Mutating an antibody Fv against a Thiobacillus TusA family sulfurtransferase

The starting design is an antibody Fv set against a helix and neighbouring strands of a sulfurtransferase TusA family protein from Thiobacillus sp. All structures and binding outcomes here are computed, and none has been checked by experiment.

Target: MPFRPAIFLPPILRTKKALTGLAKGDTLAVVSTDPGSLKDMQAFCKQTGNELVASSANQGEFEFLIRKN

Starting design: VH: QVQLVQSGAEVKKPGASVKVSCKASGYTYKFTYMHWVRQAPGQGLEWMGTISLYDGKTNYAQKFQGRVSMTRDTSTSTVYMELSSLRYEDTAVYYCARGGAYYDNDVPFYLPNMLGYWGQGTLVTVSS VL: QSVLTQPASVSGSPGQSITISCTGTSSDVENLNYVSWYQQHPGKAPKLMIYEDSKRPSGVSSRFSGSKSGNTASLTISGLQAEDEADYYCFSSISGGIFVFGGGTKLTVL

Predicted complex (target, then binder):
Amino acid sequence: MPFRPAIFLPPILRTKKALTGLAKGDTLAVVSTDPGSLKDMQAFCKQTGNELVASSANQGEFEFLIRKN
Amino acid sequence: QVQLVQSGAEVKKPGASVKVSCKASGYTYKFTYMHWVRQAPGQGLEWMGTISLYDGKTNYAQKFQGRVSMTRDTSTSTVYMELSSLRYEDTAVYYCARGGAYYDNDVPFYLPNMLGYWGQGTLVTVSS
Amino acid sequence: QSVLTQPASVSGSPGQSITISCTGTSSDVENLNYVSWYQQHPGKAPKLMIYEDSKRPSGVSSRFSGSKSGNTASLTISGLQAEDEADYYCFSSISGGIFVFGGGTKLTVL
């Protein structure tokens, strides 16, 4: 698995931190302009056991809805 | 900038229903929730429930289960809260409130309990 | 009867610091999830002052600060001013998709 530099992981690290204080079953929405973010969010949710409920891409903006499990 | 405009004040009799609307403008992101919160005269804020603006799923406070219904119309960016079997104690100002974005290192996040945008409130008076 | 307990009132003089507590009282709540704080002046809609326990939205004075430890969150107002006289509410999720306000605290500036 290729290593990604930390400077392209801020949405993932911030997403992980943001999830810590949510109740189980609550959701977090995240917006990113990083073109790699869909793949990263899919991998993040799979690795952490959280649910990627929805994603949307429009003109360089990527929205994600994540449910904390 | 999100702006929430609610329908006007209503006077209802006990046993009736009321339907309050909340129209959003300036909204640019779709993965968020609308909360409904009421406040009886001289009392605190009381959370009633949420509706997801993404898929229309609702969650209601136990106190209102069976009497409250929240719906949305995505074509007009409007959500509705209907409260049935009204009682005198349902006299209150009813607010819609929306989860706002916050920024962590310039990345927008939307937390469900971060109510950054509020409607102006709708007074519902239940009297005979 | 909120599962989040706040004092009914607090008071302070101009220039003082005051703290308003918000404590989880449900037997199932060991630690609070994220807490947000709202200020409400009479006749007005509430205004978000603190989110994610300790963060301030843009436009909120740095005199307002928040903290959380275990099942207690705190809102601190330093340099108290007359316009800070208002009602204050904490707000949190108690389980997925279910939220609750604290009972509210009336702040009086003497």

Binder residues are marked VH or VL and numbered sequentially along each chain; unmarked residues belong to the target. The third VH loop pairs its backbone with strand residues Ala29 and Val31 and reaches helix residue Arg14. The first VH loop lies across the strands, while VL meets the helix end and the turn beyond. This design is the current lead until a mutant betters it.

VH Tyr29 packs on Val31, and VH Val107 grazes Val30 and Val31. After VH Tyr29→Ile and VH Val107→Ala, how well does this binder bind?

Prediction: Probably about as well as before. Both smaller side chains only skim the target, suggesting that the originals contribute little in this design. The lead stays.

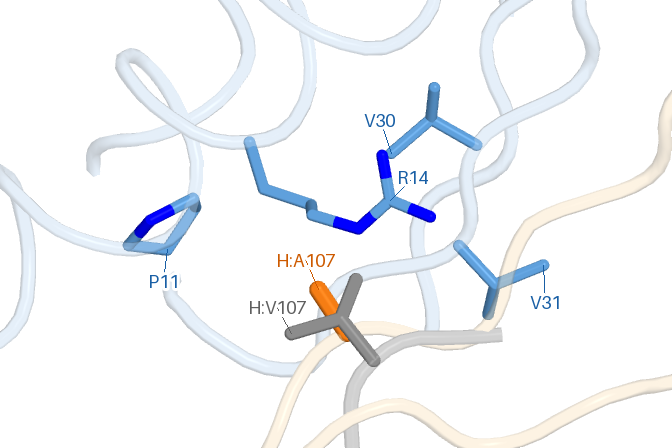
VH Val107→Ala near Pro11, Arg14, Val30 and Val31, with the old side chain gray, the new one orange and target residues blue. Throughout, dashed lines are the polar contacts of just the one model drawn; the text follows the consensus of the predictions, so the two can differ.

VH Tyr102 brushes Ala18, and VL Gly96 forms a backbone hydrogen bond with Lys24. Would VH Tyr102→Arg with VL Gly96→Glu be a gain or a loss for binding?

Prediction: A loss. The arginine finds no steady contact, and the glutamate rests on Gly25 without the backbone bond, which may depend on glycine's flexibility.

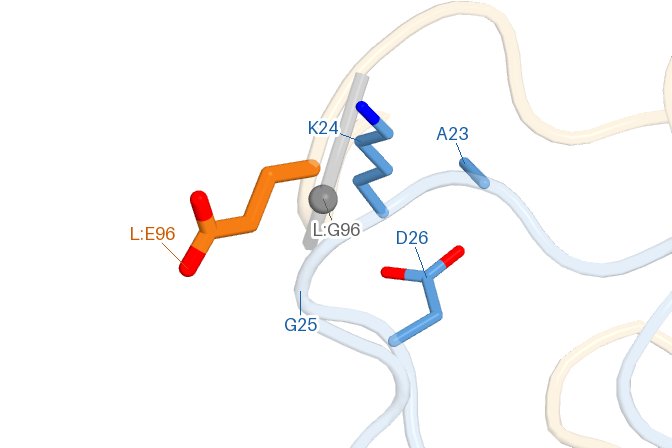
VL Gly96→Glu beside Ala23, Lys24, Gly25 and Asp26.

VH Asp106 has no steady contact, while VH Tyr110 packs on Ala29 and pairs with its backbone. How would you categorise VH Asp106→Gly with VH Tyr110→Phe: affinity-enhancing, reducing or neutral?

Prediction: Affinity-enhancing, and both mutations are carried forward. Phenylalanine keeps the same contacts and glycine adds none, so contacts do not explain the gain. Shedding an unused charge or hydroxyl may help.

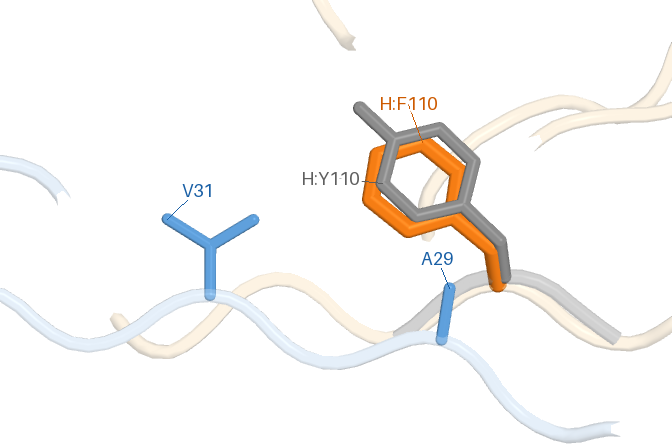
VH Tyr110→Phe beside Ala29 and Val31.

VH Phe109 lies against Arg14, Leu28 and Val30; VL Ser93 and the VL Gly97 backbone hydrogen-bond to Asp26. Is binding better after VH Phe109→Leu, VL Ser93→Arg and VL Gly97→Tyr?

Prediction: No, it is far worse, and the complex cannot be modelled reliably. Losing the ring or crowding Asp26 with two large side chains could be responsible.

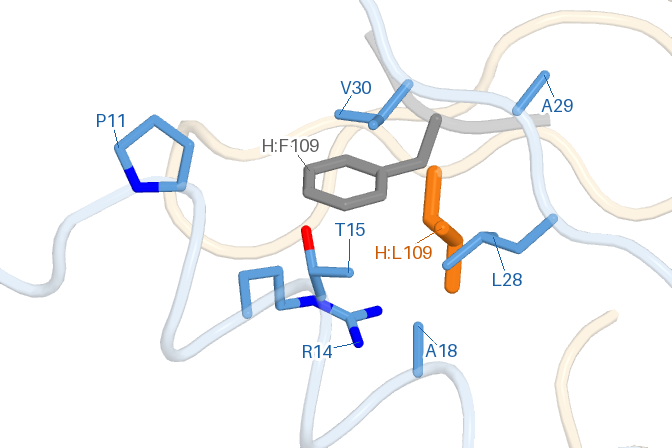
VH Phe109→Leu, overlaid on the earlier design's pose, near Arg14, Leu28 and Val30.

In the current lead, VH Tyr102 packs on and hydrogen-bonds to Arg14, which VH Phe109 also touches. Would VH Tyr102→Arg with VH Phe109→Gln tighten or loosen the grip?

Prediction: Loosen it greatly. Glutamine keeps Leu28 and Val30 but loses Arg14, which the new arginine hardly reaches. Aromatic rings probably suit this positively charged residue better than an amide or a like charge does.

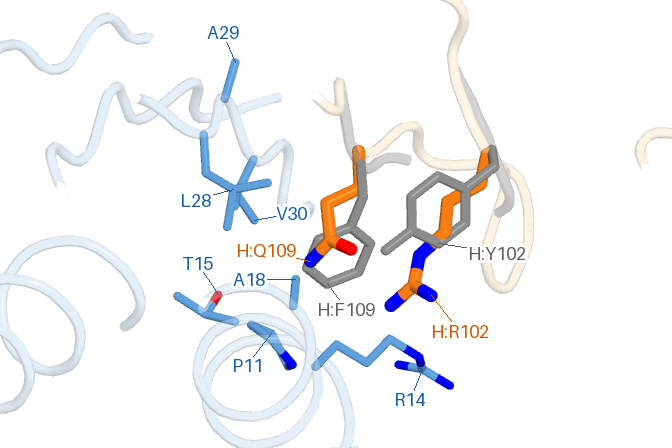
VH Phe109→Gln and VH Tyr102→Arg around Arg14, Ala18, Leu28 and Val30.

VH Val107 grazes the strand, VH Pro108 packs and pairs with Val31, and VL Gly97 bonds to Asp26. What is the binding outcome of VH Val107→Thr, VH Pro108→Leu and VL Gly97→Asn?

Prediction: An improvement, and all three enter the lead. Threonine touches lightly, leucine retains the Val31 contacts, and asparagine adds hydrogen bonds to Thr27. VH Phe109 also gains Ala18, and VL Tyr34 bonds to Thr20. No single mutation can be credited.

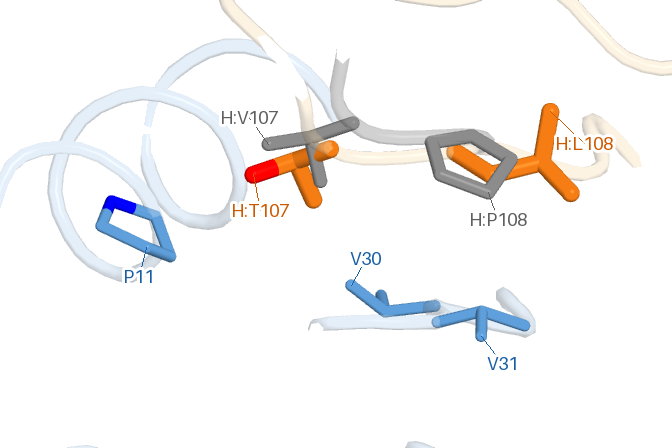
VH Pro108→Leu and VH Val107→Thr near Pro11, Val30 and Val31.

VH Leu111 skims Leu22 and Leu28. VL Tyr34 covers Ala18, Gly21 and Leu22, hydrogen-bonding to Thr20 and the backbones of Lys17, Ala18 and Gly21. How well does the binder bind after VH Leu111→Lys and VL Tyr34→Ala?

Prediction: Probably far less well. Lysine bonds to the Ala18 backbone and packs on Leu22, but alanine keeps only Gly21. Uncovering the helix end is a likely cost, as is placing a charge among leucines.

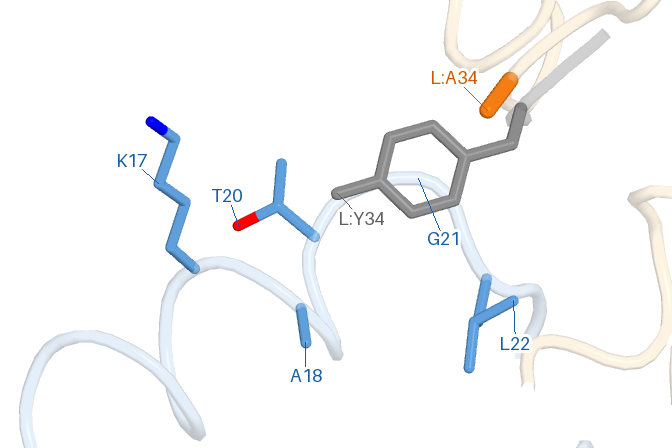
VL Tyr34→Ala beside Lys17, Ala18, Thr20, Gly21 and Leu22.

VH Asn105 packs on Arg14, VH Leu108 on Val31, and VL Asn97 bonds to Asp26 and Thr27. Are VH Asn105→Asp, VH Leu108→Pro and VL Asn97→Gly together a gain or a loss?

Prediction: A loss. Aspartate only brushes Arg14 despite its opposite charge, proline keeps Val31, and glycine forfeits the Thr27 bonds. Either weakened contact might matter.

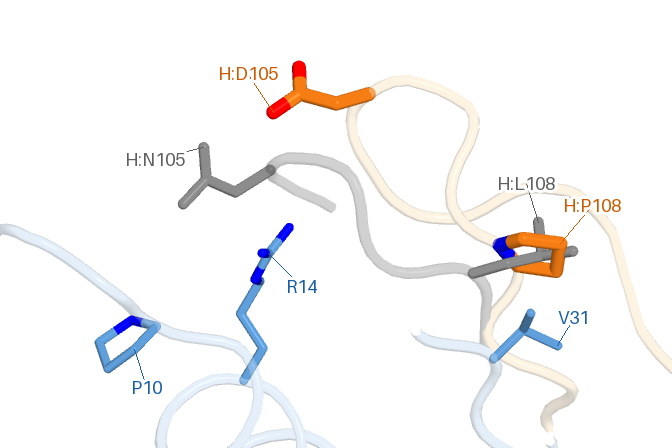
VH Leu108→Pro and VH Asn105→Asp near Pro10, Arg14 and Val31.

VH Thr107 lightly touches Pro11, Val30 and Val31, and VL Asn97 holds Thr27. Is VH Thr107→Ile with VL Asn97→Gly affinity-enhancing, reducing or neutral?

Prediction: Affinity-neutral, so the lead stands. Isoleucine packs on Pro11 and Ser32, while the Thr27 bonds vanish again. Either the packing compensates or those bonds are worth little.

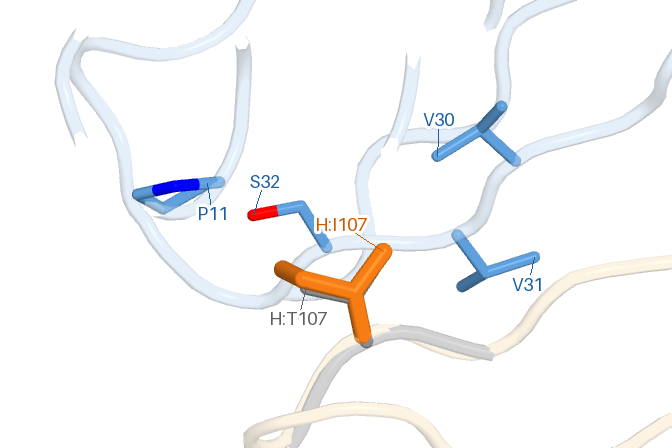
VH Thr107→Ile among Pro11, Val30, Val31 and Ser32.

VH Asn105 rests on Arg14, VH Leu108 on Val31, and VL Asn33 on Leu22 and Ala23. Does binding get better with VH Asn105→Asp, VH Leu108→Trp and VL Asn33→Arg?

Prediction: No, it gets worse. Aspartate forms a salt bridge with Arg14, tryptophan keeps Val31, and arginine adds Gly21, though VH Pro112 loses Asp26. The contacts offer no clear explanation, but both mutants carrying VH Asp105 fall behind.

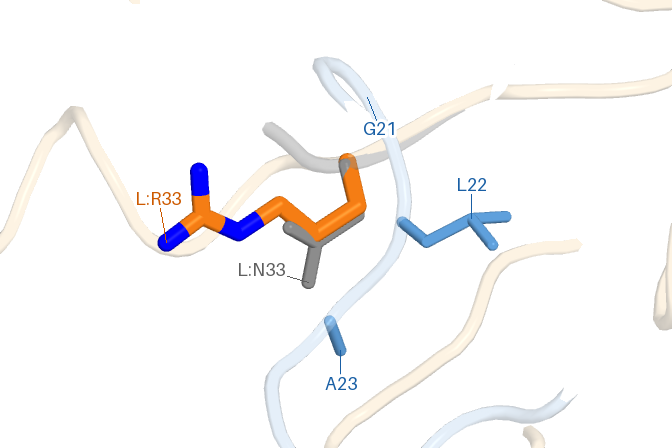
VL Asn33→Arg beside Gly21, Leu22 and Ala23.

VH Tyr29 packs on Val31 and Glu63 and bonds to Glu61, VH Tyr33 bonds to Thr27, and VL Tyr34 covers the helix end. Would VH Tyr29→Lys, VH Tyr33→His and VL Tyr34→Leu tighten or loosen the hold?

Prediction: Loosen it. Lysine forms salt bridges with both glutamates, but histidine loses the Thr27 bond and leucine retains only Gly21. The new charge pairs apparently cannot repay those losses.

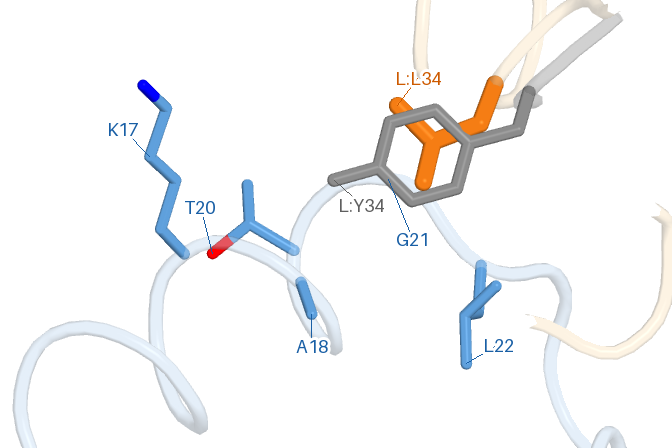
VL Tyr34→Leu near Lys17, Ala18, Thr20, Gly21 and Leu22.

VH Gly100 has no steady contact, and VH Asp104 packs on Arg14 and forms a salt bridge with it. What do VH Gly100→Glu and VH Asp104→Tyr do to binding?

Prediction: They improve it, and both join the lead. Glutamate makes no steady contact. Tyrosine packs on Arg14 without the bridge, and VH Tyr102 regains its packing and hydrogen bond there, although VH Phe109 loses Ala18 and Leu28. Aromatic enclosure of the arginine may explain the gain, but an indirect effect of the glutamate is possible.

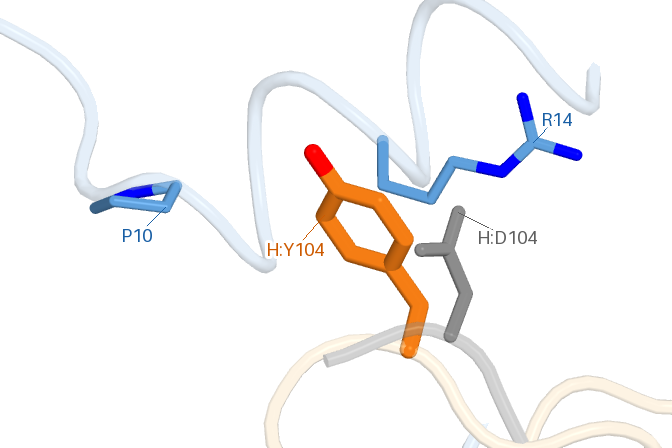
VH Asp104→Tyr beside Pro10 and Arg14.

VL Tyr34 holds the helix end, VL Gly96 pairs with Lys24, and VL Asn97 bonds to Asp26 and Thr27. After VL Tyr34→Leu, VL Gly96→Tyr and VL Asn97→Tyr, how well does the Fv bind?

Prediction: Probably much less well. No dependable binding arrangement emerges. Plausibly, the helix loses its bonds while two bulky rings crowd the turn.

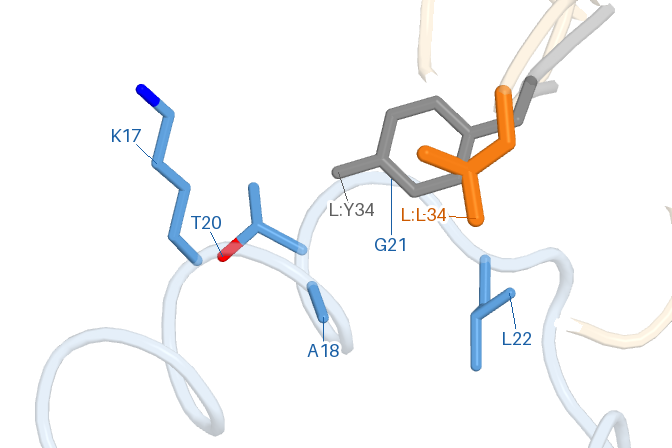
VL Tyr34→Leu with Lys17, Ala18, Thr20, Gly21 and Leu22.

VH Thr32 has no steady contact, and VL Ser95 grazes Ala23, Lys24 and Asp26. Would VH Thr32→Val with VL Ser95→Gly be a gain or a loss?

Prediction: Neither, and the lead is unchanged. Valine stays off the target and glycine grazes the same residues, so both positions seem peripheral.

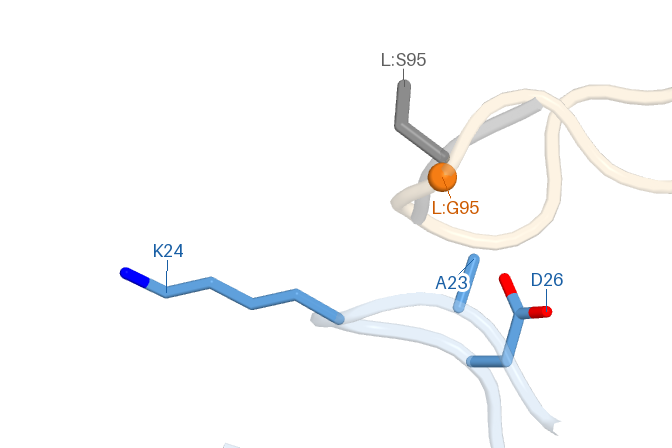
VL Ser95→Gly near Ala23, Lys24 and Asp26.

VH Tyr29 touches Val31, Glu61 and Glu63, VH Phe109 packs on Arg14, Thr15 and Val30, and VL Tyr34 grips the helix end. Are VH Tyr29→Leu, VH Phe109→His and VL Tyr34→Trp together affinity-enhancing, reducing or neutral?

Prediction: Strongly affinity-reducing. Leucine keeps only Val31. Histidine touches the same residues as before but is smaller and more polar. Tryptophan loses Leu22 and the bonds to Lys17 and Thr20. Merely keeping rings at these sites seems insufficient.

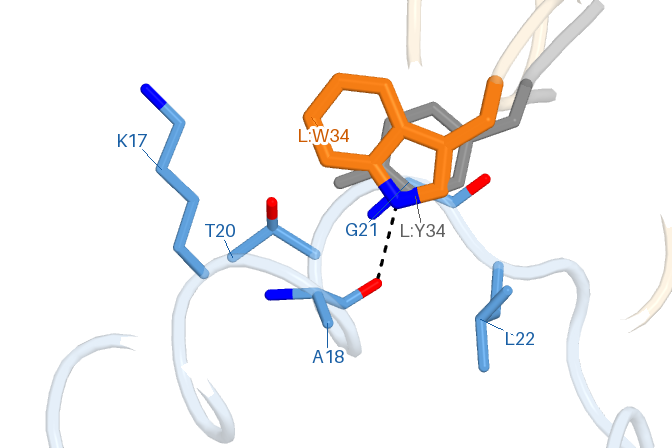
VL Tyr34→Trp against Lys17, Ala18, Thr20, Gly21 and Leu22.

VH Leu108 packs and pairs with Val31, and VL Tyr34 spans Lys17 to Leu22. Is binding better after VH Leu108→Val and VL Tyr34→His?

Prediction: No, much worse. Valine preserves the Val31 contacts, whereas histidine holds only Gly21. The likelier cause is that histidine lacks the reach of tyrosine's hydroxyl.

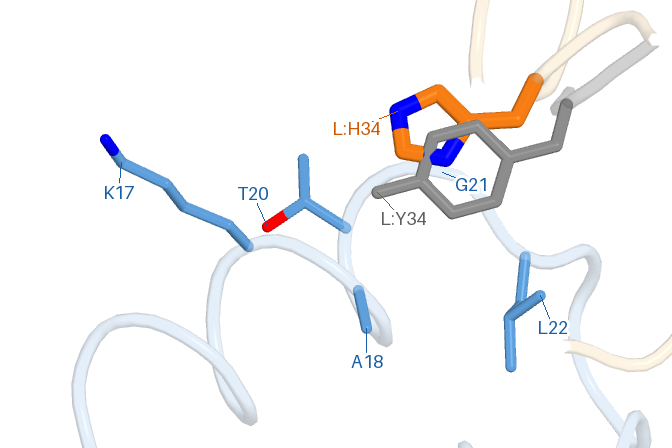
VL Tyr34→His alongside Lys17, Ala18, Thr20, Gly21 and Leu22.

VH Lys30 bonds to Ser56 and, through its backbone, to Glu63; VH Pro112 packs on Leu22. Would VH Lys30→Arg with VH Pro112→His tighten or loosen the grip?

Prediction: Loosen it sharply. Arginine loses Ser56, histidine trades Leu22 for packing and a hydrogen bond at Thr27, and VL Tyr34 loses Thr20. Earlier mutants lose the Ser56 bond harmlessly, so proline's packing or its stiffening of the loop may matter more.

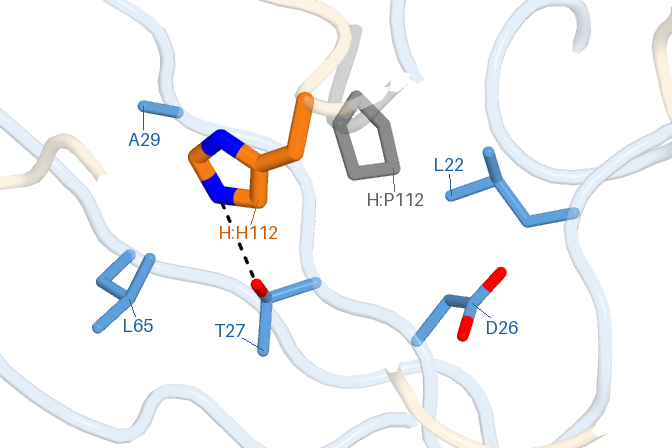
VH Pro112→His among Leu22, Asp26, Thr27, Ala29 and Leu65.

The best design carries VH Gly100→Glu, Asp104→Tyr, Asp106→Gly, Val107→Thr, Pro108→Leu and Tyr110→Phe in the third heavy loop, plus VL Gly97→Asn. It is predicted to bind far better than the start, with a confidently modelled interface.

Final design: VH: QVQLVQSGAEVKKPGASVKVSCKASGYTYKFTYMHWVRQAPGQGLEWMGTISLYDGKTNYAQKFQGRVSMTRDTSTSTVYMELSSLRYEDTAVYYCARGEAYYYNGTLFFLPNMLGYWGQGTLVTVSS VL: QSVLTQPASVSGSPGQSITISCTGTSSDVENLNYVSWYQQHPGKAPKLMIYEDSKRPSGVSSRFSGSKSGNTASLTISGLQAEDEADYYCFSSISGNIFVFGGGTKLTVL

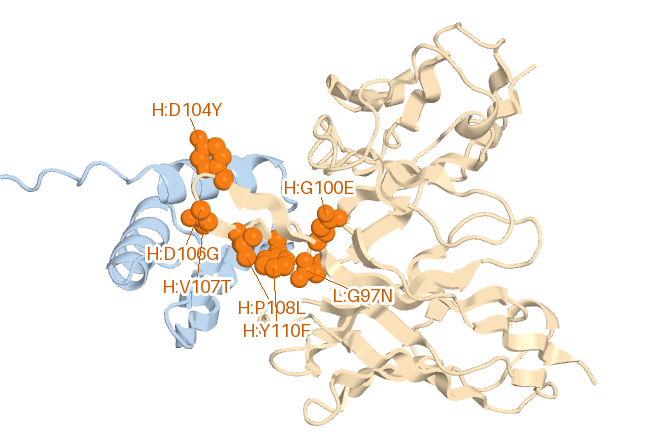
The final complex, with the target pale blue, the binder pale orange and side chains that differ from the start as orange spheres.

The predictions favor aromatic side chains around Arg14, supplied by VH Tyr102, VH Tyr104 and VH Phe109, with VL Glu52 providing a salt bridge. They favor tyrosine at VL 34, where it both packs on and hydrogen-bonds to the helix end. Every mutant replacing VL Tyr34 or VH Phe109 falls behind, though always with other mutations present. VH Leu108 and VH Phe110 supply backbone pairing and nonpolar packing along Val31 and Ala29, VH Pro112 meets Leu22, and VH Phe31, never varied, covers the strands around Ala54 and Leu65. At the turn through Asp26, the models favor small or compact polar residues: VL Ser93, VL Gly96 and VL Asn97. They argue against bulk there, against arginine at VH 102 or aspartate at VH 105, and against assuming that an added salt bridge makes a better binder.